# Shaping a minibinder against a bacterial SurA N-terminal domain-containing protein

Target sequence: MAPRRFARAAALAVLALSPASAQQPELIERTMAIVGGQAITLSDARAAASLGLVDVGRSVEPDQTATARLVDRELMLREVRRYAPPAPSEAAIDARLAELRQAFPEPTLTRVFEATGLTEARLRAWVRDDLRTQTYLLQRFASASTPTDAEIAAAYVQQRPEFDAAGTTFEHAAPILRERLIASRRRELIADWVADLRRRTEVILLVQ

Starting binder: MTLAELLSEPQDEKDRIISQLKGVFVVLWEEKVKKNPDSEEDLKTAFSEFLEEAEDSIENISDKYEELFELVEEFLDSL

Co-folded model of the target and the binder:
Amino acid sequence: MAPRRFARAAALAVLALSPASAQQPELIERTMAIVGGQAITLSDARAAASLGLVDVGRSVEPDQTATARLVDRELMLREVRRYAPPAPSEAAIDARLAELRQAFPEPTLTRVFEATGLTEARLRAWVRDDLRTQTYLLQRFASASTPTDAEIAAAYVQQRPEFDAAGTTFEHAAPILRERLIASRRRELIADWVADLRRRTEVILLVQ
Amino acid sequence: MTLAELLSEPQDEKDRIISQLKGVFVVLWEEKVKKNPDSEEDLKTAFSEFLEEAEDSIENISDKYEELFELVEEFLDSL
């Protein structure tokens, strides 16, 4: 008779011993969500928020907000993996990593890595996946997010007080409005698409 | 442009900085709480107090996030 319950209890006991024997700060690792069998941990949420990989805004619940962003990211990344778009170049990954590191004093970045357990290799993989996802989203929604000239003109009328106050002619406002409309429509299309993925994928939230 | 920026509502530079400062604050707060488990401060109150004390620095910073992260460390050390 092979008691399955004892095997899981032994795993918990091993986890409790590892922090003490390694002389590391007490690490409280917690699963925040499961997306199609993929776990998102508290360490993941904190690494992402601290490194600016997700936006938590002024949320009073930053761990929960970061988790929600990572759930959406995992839903999108599952689709990106299925389509298998080309990997970004090593140079593109290097450039993005350099931009991220420039935001930090080196001692602060080291403390974030230590506190979250993030490694250089995992960060590089994270950036690679973000670049693939970004490229996929821009390509997937490019056509549907493009406004017509009539829609740009309507947006100008709707936002007329802003442009009148700045002395901005329609000719100068049009490219601004085009970019605003593209970005806004793309966000809406992505949000609708992610909502659909969430309905078709098992998502378990373990966060209070 | 990052993936986070692609997915987010447009925001000014200061709002983006505050979001990342909160992320760093949470990580360093966890470290502080482990070192001083008797602390009665909570994260929400402490971050609000930090933002009030750092308001001028956030409004006037244009080029260097490093100074703001140093202020986070100094504030947390003062608690």

Every structure and outcome here reflects a computer prediction, not a laboratory measurement.

## The binder's first two helices and flanking contacts

Problem. The first template, the design to beat, is the starting binder. Its Leu7 touches target Met76 and Ile190, Glu9 pairs with target Arg187, and Lys22 lies against target Val56 and Pro62 while hydrogen-bonding to nearby backbone. What do p.Leu7Tyr, p.Glu9Leu and p.Lys22Gln do?

Solution. Computed binding drops steeply, and the mutations are discarded, as in any trial that fails to improve the template. No reliable complex emerges, so the cause is unclear, though leucine cannot form a salt bridge.

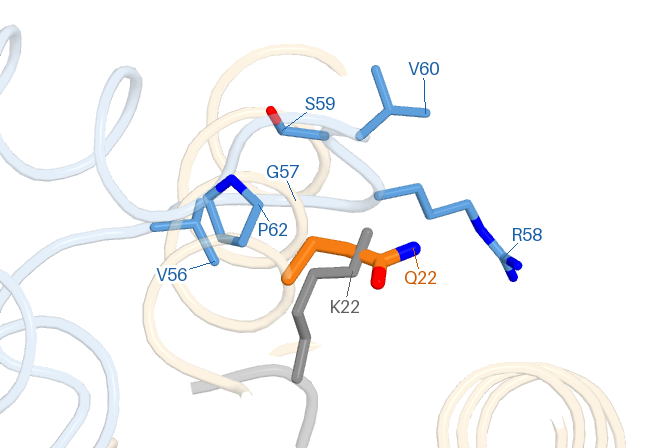
Mutation p.Lys22Gln on the template's pose near target Val56 and Pro62, with the old side chain gray, the new orange and target residues blue. These views use one predicted model apiece and draw its polar contacts as dashes; the text follows the consensus of the predictions, so the two can differ.

Problem. Binder Glu66 rests on target Pro105. How does p.Glu66Phe fare with p.Lys22Glu, which reverses the charge beside target Val56 and Pro62?

Solution. The calculation disfavors the pair. The binder shifts, and although Phe66 reaches target Ala103, Phe104 and Pro105, Glu22 finds no stable partner. Glutamate cannot donate lysine's hydrogen bonds, which may contribute.

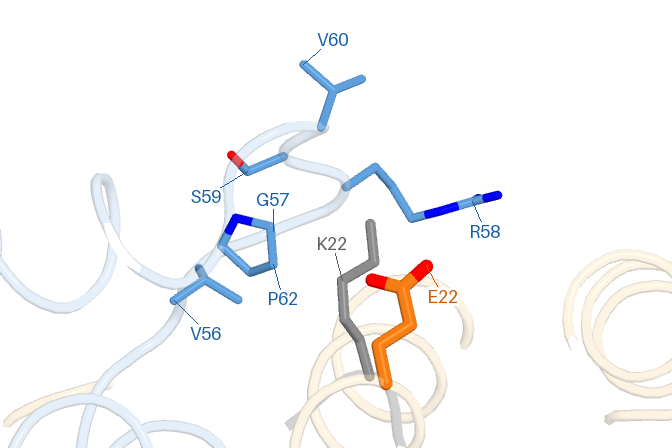
Mutation p.Lys22Glu near target Arg58, Ser59 and Pro62.

Problem. Binder Leu3 sits against target Asp130, Thr133 and Gln134. What follows from p.Leu3Arg plus p.Lys22Arg, which preserves the charge beside target Pro62?

Solution. The predicted effect is strongly negative. The binder cannot be placed reliably; a bulky charged group may fit poorly at either site.

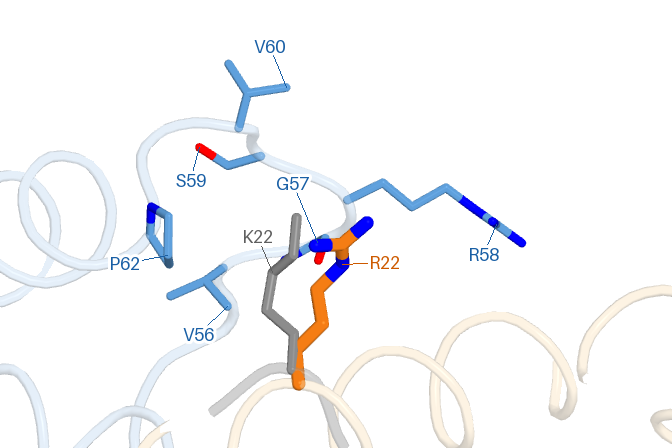
Mutation p.Lys22Arg on the template's pose near target Val56 and Pro62.

Problem. Binder Gln20 hydrogen-bonds to target Ser50's backbone, Val26 touches target Arg46 and Pro62, and Phe69 covers target Ala103 to Pro105. Are p.Gln20Asn, p.Val26Thr and p.Phe69Arg useful?

Solution. Together they are expected to hurt badly, and the bound arrangement is uncertain. A shorter amide and two more polar side chains could weaken separate patches at once.

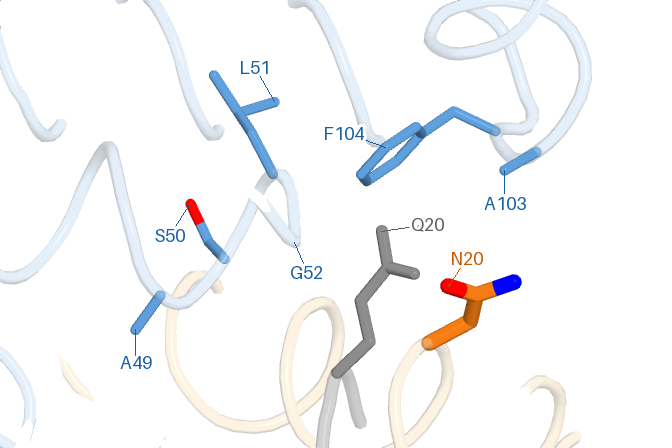
Mutation p.Gln20Asn on the template's pose near target Ser50, Leu51 and Gly52.

Problem. Binder Ser19 hydrogen-bonds to target Asp55 and the adjoining backbone, while Glu31 pairs with target Arg111. What happens with p.Ser19Tyr and p.Glu31Lys?

Solution. Computed binding falls sharply. Tyr19 lies against target Gly57 and Arg58 without serine's hydrogen bonds, and Lys31 switches to target Glu114. These contacts apparently compensate poorly for those lost.

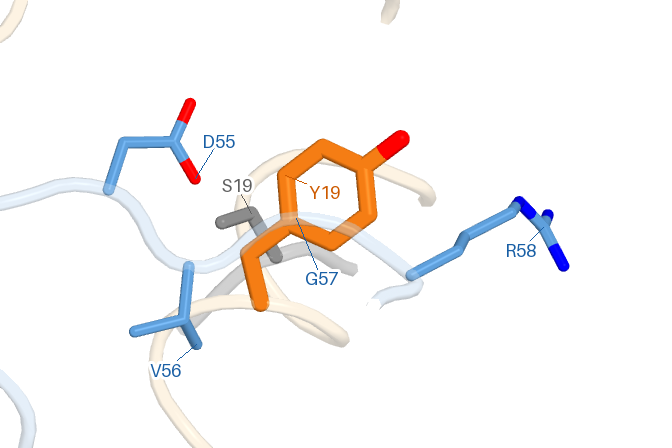
Mutation p.Ser19Tyr beside target Asp55 to Arg58.

Problem. Binder Glu9 and Glu30 form salt bridges with target Arg187 and Arg46, respectively. How do p.Glu9Gln and p.Glu30Asp compare?

Solution. They are strongly disfavored by the calculation, which finds no trustworthy placement. Neutralizing one acid and shortening the other may compromise both bridges.

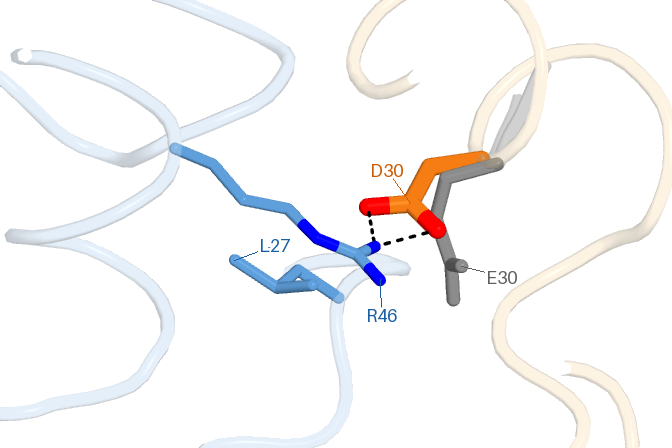
Mutation p.Glu30Asp near target Leu27 and Arg46.

## The binder's fourth helix and accompanying sites

Problem. Binder Thr2 touches target Arg96, Glu30 pairs with target Arg46, and Phe69 meets target Phe104. What is the effect of p.Thr2Ile, p.Glu30Gln and p.Phe69Tyr?

Solution. The combination is predicted to be very harmful. Without a dependable structure, the lost charge at binder position 30 is only one suspect.

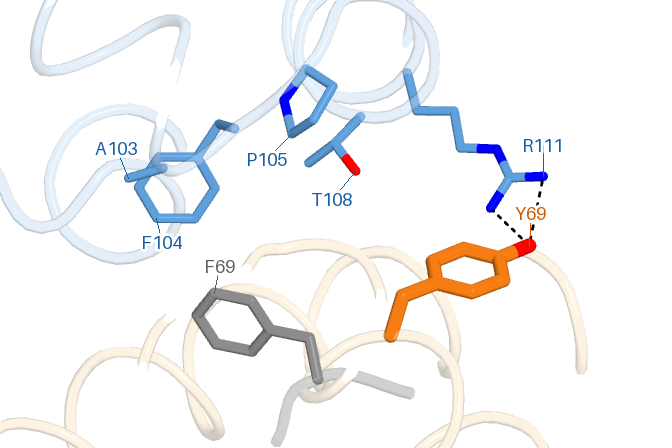
Mutation p.Phe69Tyr near target Phe104, Pro105 and Thr108.

Problem. Suppose p.Val26Ala shrinks the side chain against target Arg46 and Pro62, while p.Phe69Trp enlarges the ring against target Ala103 to Pro105. Which way does computed binding move?

Solution. It goes far down. Ala26 keeps target Arg46 but loses Pro62, and Trp69 trades target Ala103 for Thr108. The binder shifts and Glu31 loses its salt bridge, suggesting that the size changes disturb the wider fit.

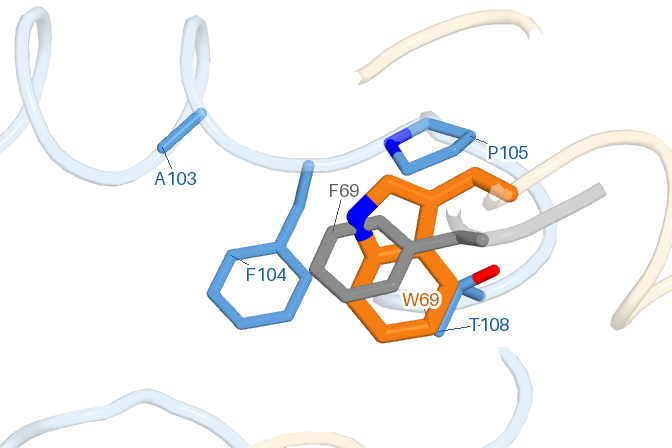
Mutation p.Phe69Trp beside target Phe104, Pro105 and Thr108.

Problem. One turn from binder Phe69 and its contact with target Phe104, Glu73 hydrogen-bonds to target Thr108 and pairs with Arg111. What do p.Phe69Met and p.Glu73Ile yield?

Solution. The calculation heavily disfavors them. In a shifted complex, Met69 retains only target Pro105, and Ile73 merely grazes its former partners. Losing both aromatic packing and a charge pair probably loosens this helix.

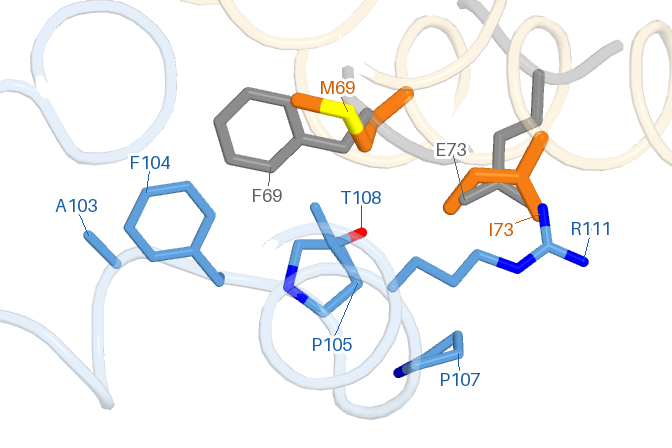
Mutations p.Phe69Met and p.Glu73Ile near target Pro105, Thr108 and Arg111.

## Around the target's Asp55 loop and Arg187 helix

Problem. Binder Leu6 nestles against target Gln134, Leu137, Leu138 and Arg186, Ser19 bonds to target Asp55, and Lys44 touches target Val60. How do p.Leu6Phe, p.Ser19Ala and p.Lys44Arg perform?

Solution. They are expected to hurt greatly. No convincing complex appears, but crowding at binder position 6 or loss of the serine hydroxyl could be responsible.

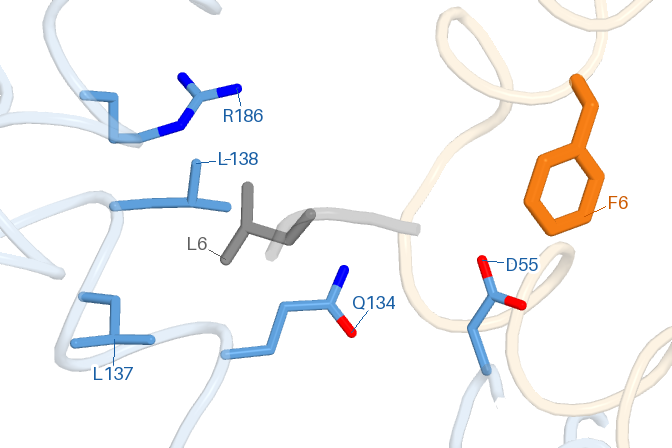
Mutation p.Leu6Phe on the template's pose near target Leu137, Leu138 and Arg186.

Problem. Binder Lys22 and Val26 both touch target Pro62, and Glu73 pairs with target Arg111. What comes of p.Lys22Tyr, p.Val26Thr and p.Glu73Lys?

Solution. A large negative effect is predicted. The binder moves, with Tyr22 against target Pro62, Thr26 hardly in contact and Lys73 disengaged. Repulsion between Lys73 and target Arg111 is plausible, so the tyrosine need not be at fault.

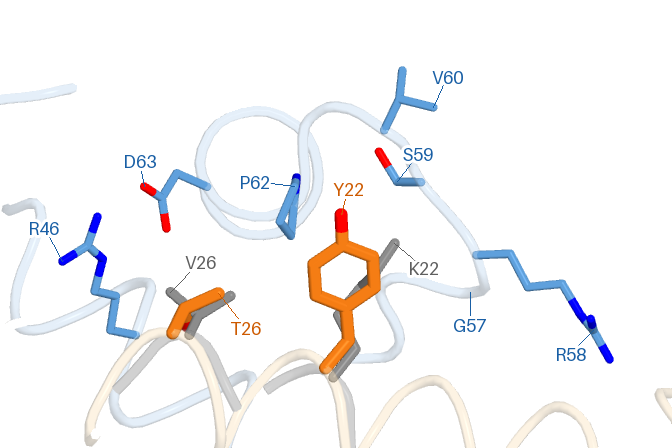
Mutations p.Lys22Tyr and p.Val26Thr near target Arg46 and Pro62.

Problem. Binder Lys44, on the third helix, touches target Val60, whereas binder loop residue Lys64 has no lasting contact. What do p.Lys44Glu and p.Lys64Asp do?

Solution. The pair is predicted to be helpful, and both mutations enter the template. Glu44 still touches target Val60, and Asp64 stays free. Elsewhere, binder Glu66 gains target Phe104, while binder Asp15 loses its bridge to target Arg58. These contacts do not explain the gain, although a more negative binder might suit this arginine-rich site.

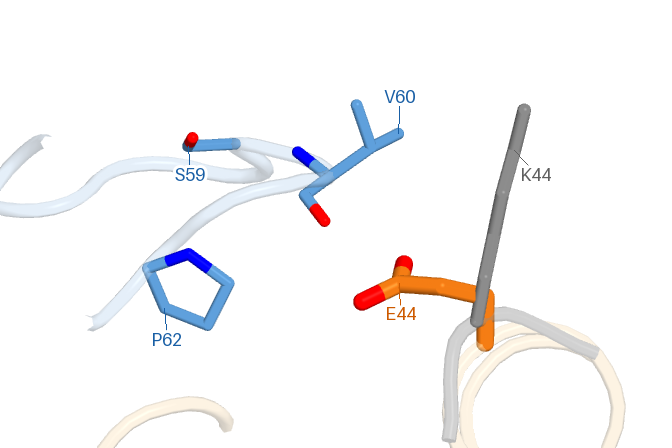
Mutation p.Lys44Glu near target Ser59, Val60 and Pro62.

Problem. In this template, Leu7 meets target Met76 and Ile190, and Pro10 rests on target Arg187, which binder Glu9 only brushes. How do p.Leu7Phe, p.Glu9Gln and p.Pro10Gly fare?

Solution. Computed binding goes down. Phe7 keeps the same partners, but Gln9 and Gly10 scarcely reach target Arg187, and binder Leu3 loses packing against target Gln134. Glycine may leave the loop too flexible.

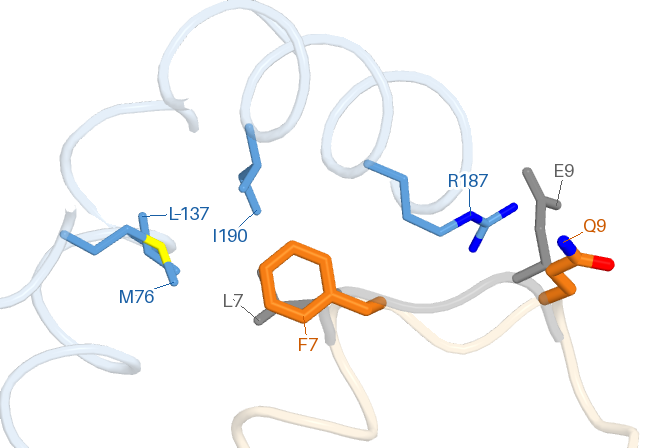
Mutations p.Leu7Phe and p.Glu9Gln near target Met76, Arg187 and Ile190.

Problem. Binder Pro10 touches target Arg187, Ile18 touches target Arg58, and Lys22 now contacts target Arg58, Ser59 and Pro62. What results from p.Pro10Trp, p.Ile18Tyr and p.Lys22Phe?

Solution. The calculation favors the trio, which is carried forward. The binder repositions, putting Trp10 on target Asp55, Tyr18 on target Arg58, and Phe22 among target Ala49, Val56 and Pro62. Binder Ser8 gains a hydrogen bond to target Asp55, and binder Asp15 regains its salt bridge. A nonpolar ring plausibly suits the hydrophobic patch around Phe22, but no mutation can be credited alone.

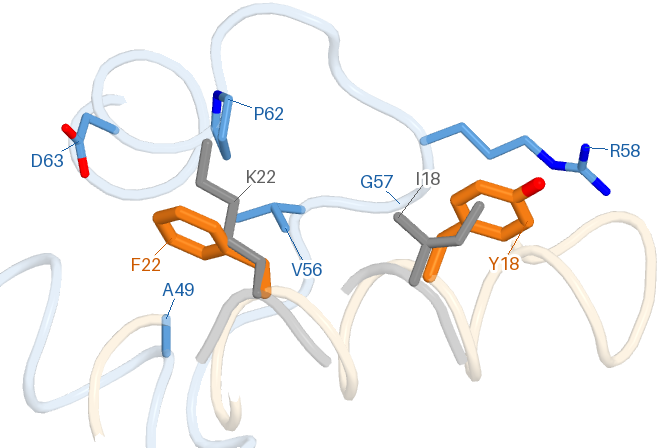
Mutations p.Lys22Phe and p.Ile18Tyr, with the old binder laid onto the new pose, near target Ala49, Val56, Arg58 and Pro62.

## The target's Val112 helix and the interface edges

Problem. Binder Val27 now lies against target Val112 and Ala115, with Leu7 still on target Met76 and Ile190. What do p.Leu7Arg and p.Val27Leu bring?

Solution. They are predicted to be highly harmful. Arg7 disengages, Leu27 meets target Arg111 and Val112, and the binder shifts, shedding contacts at its first three residues. Placing a charge on a hydrophobic patch may unseat the first helix.

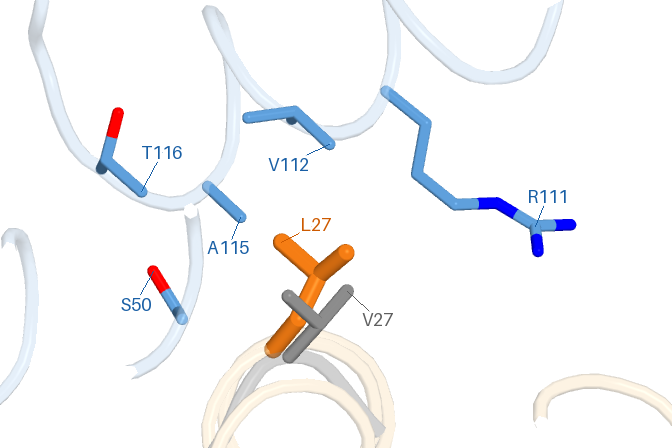
Mutation p.Val27Leu near target Arg111, Val112 and Ala115.

Problem. Binder Lys34 hydrogen-bonds to target Glu114's backbone, Phe75 meets target Phe6, and binder Glu66 now lacks a stable partner. What about p.Lys34Ile, p.Glu66Lys and p.Phe75Trp?

Solution. Computed binding drops substantially. The binder moves, and none of the new side chains holds a contact. The lost hydrogen bond and ring packing are likely contributors.

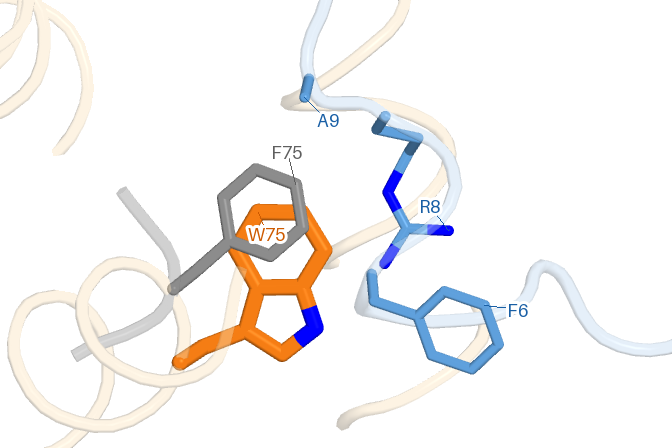
Mutation p.Phe75Trp near target Phe6, Arg8 and Ala9.

Problem. Binder Glu30 pairs with target Arg46 and touches Ala115. Binder Glu44 contacts target Pro62 and Asp63, bonding to the latter's backbone despite their like charges. How do p.Glu30Arg and p.Glu44Pro compare?

Solution. The pair is predicted to be harmless but no real improvement, so the template stays. Arg30 lies against target Glu26 and Ala115, while Pro44 makes only glancing contact. Relief of charge repulsion, or new contacts such as binder Gly23 with target Ser50, may offset the lost bonds.

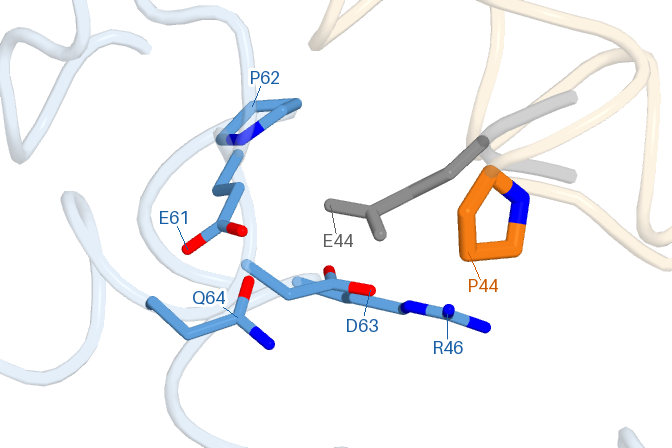
Mutation p.Glu44Pro near target Arg46, Pro62 and Asp63.

## The whole interface

The best design carries p.Pro10Trp, p.Ile18Tyr, p.Lys22Phe, p.Lys44Glu and p.Lys64Asp. The calculation strongly favors it over the start and models its interface confidently.

Final binder: MTLAELLSEWQDEKDRIYSQLFGVFVVLWEEKVKKNPDSEEDLETAFSEFLEEAEDSIENISDDYEELFELVEEFLDSL

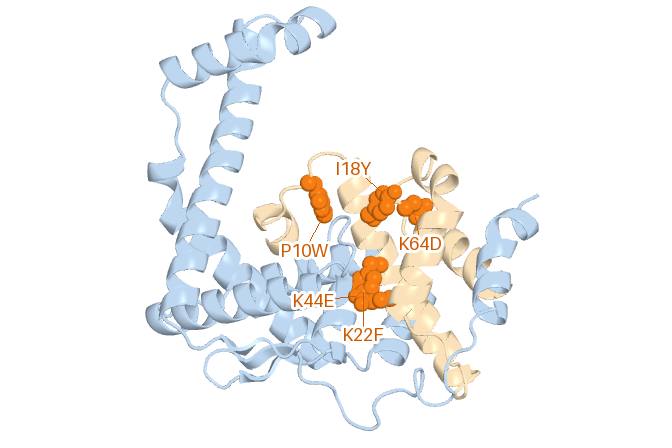
The final complex, with the target pale blue, the binder pale orange and the changed side chains as orange spheres.

The predictions favor keeping leucines at binder positions 3, 6 and 7, against the target helices bearing Met76, Leu137 and Ile190. Around the target's Asp55 loop, they favor a small hydrogen-bonding Ser19 with aromatic residues at 10, 18 and 22, which were introduced together. Binder Val26, Val27, Phe69 and Phe75 supply further nonpolar packing, and Lys34 donates a hydrogen bond to the target's backbone.

Acidic side chains appear to suit the target's arginines: binder Asp12 and Asp15 pair with target Arg58, Glu31 with target Arg111, and Glu30 with target Arg46, although that last bridge is dispensable alongside p.Glu44Pro. Acids at binder positions 44 and 64 are jointly favored over lysines.

The predictions argue against charges at binder positions 3, 7 and 69, replacing Ser19, enlarging Phe69 or Phe75, and putting lysine at 31 or 73. Each warning rests on combined mutations, so the cost of any single change remains an inference.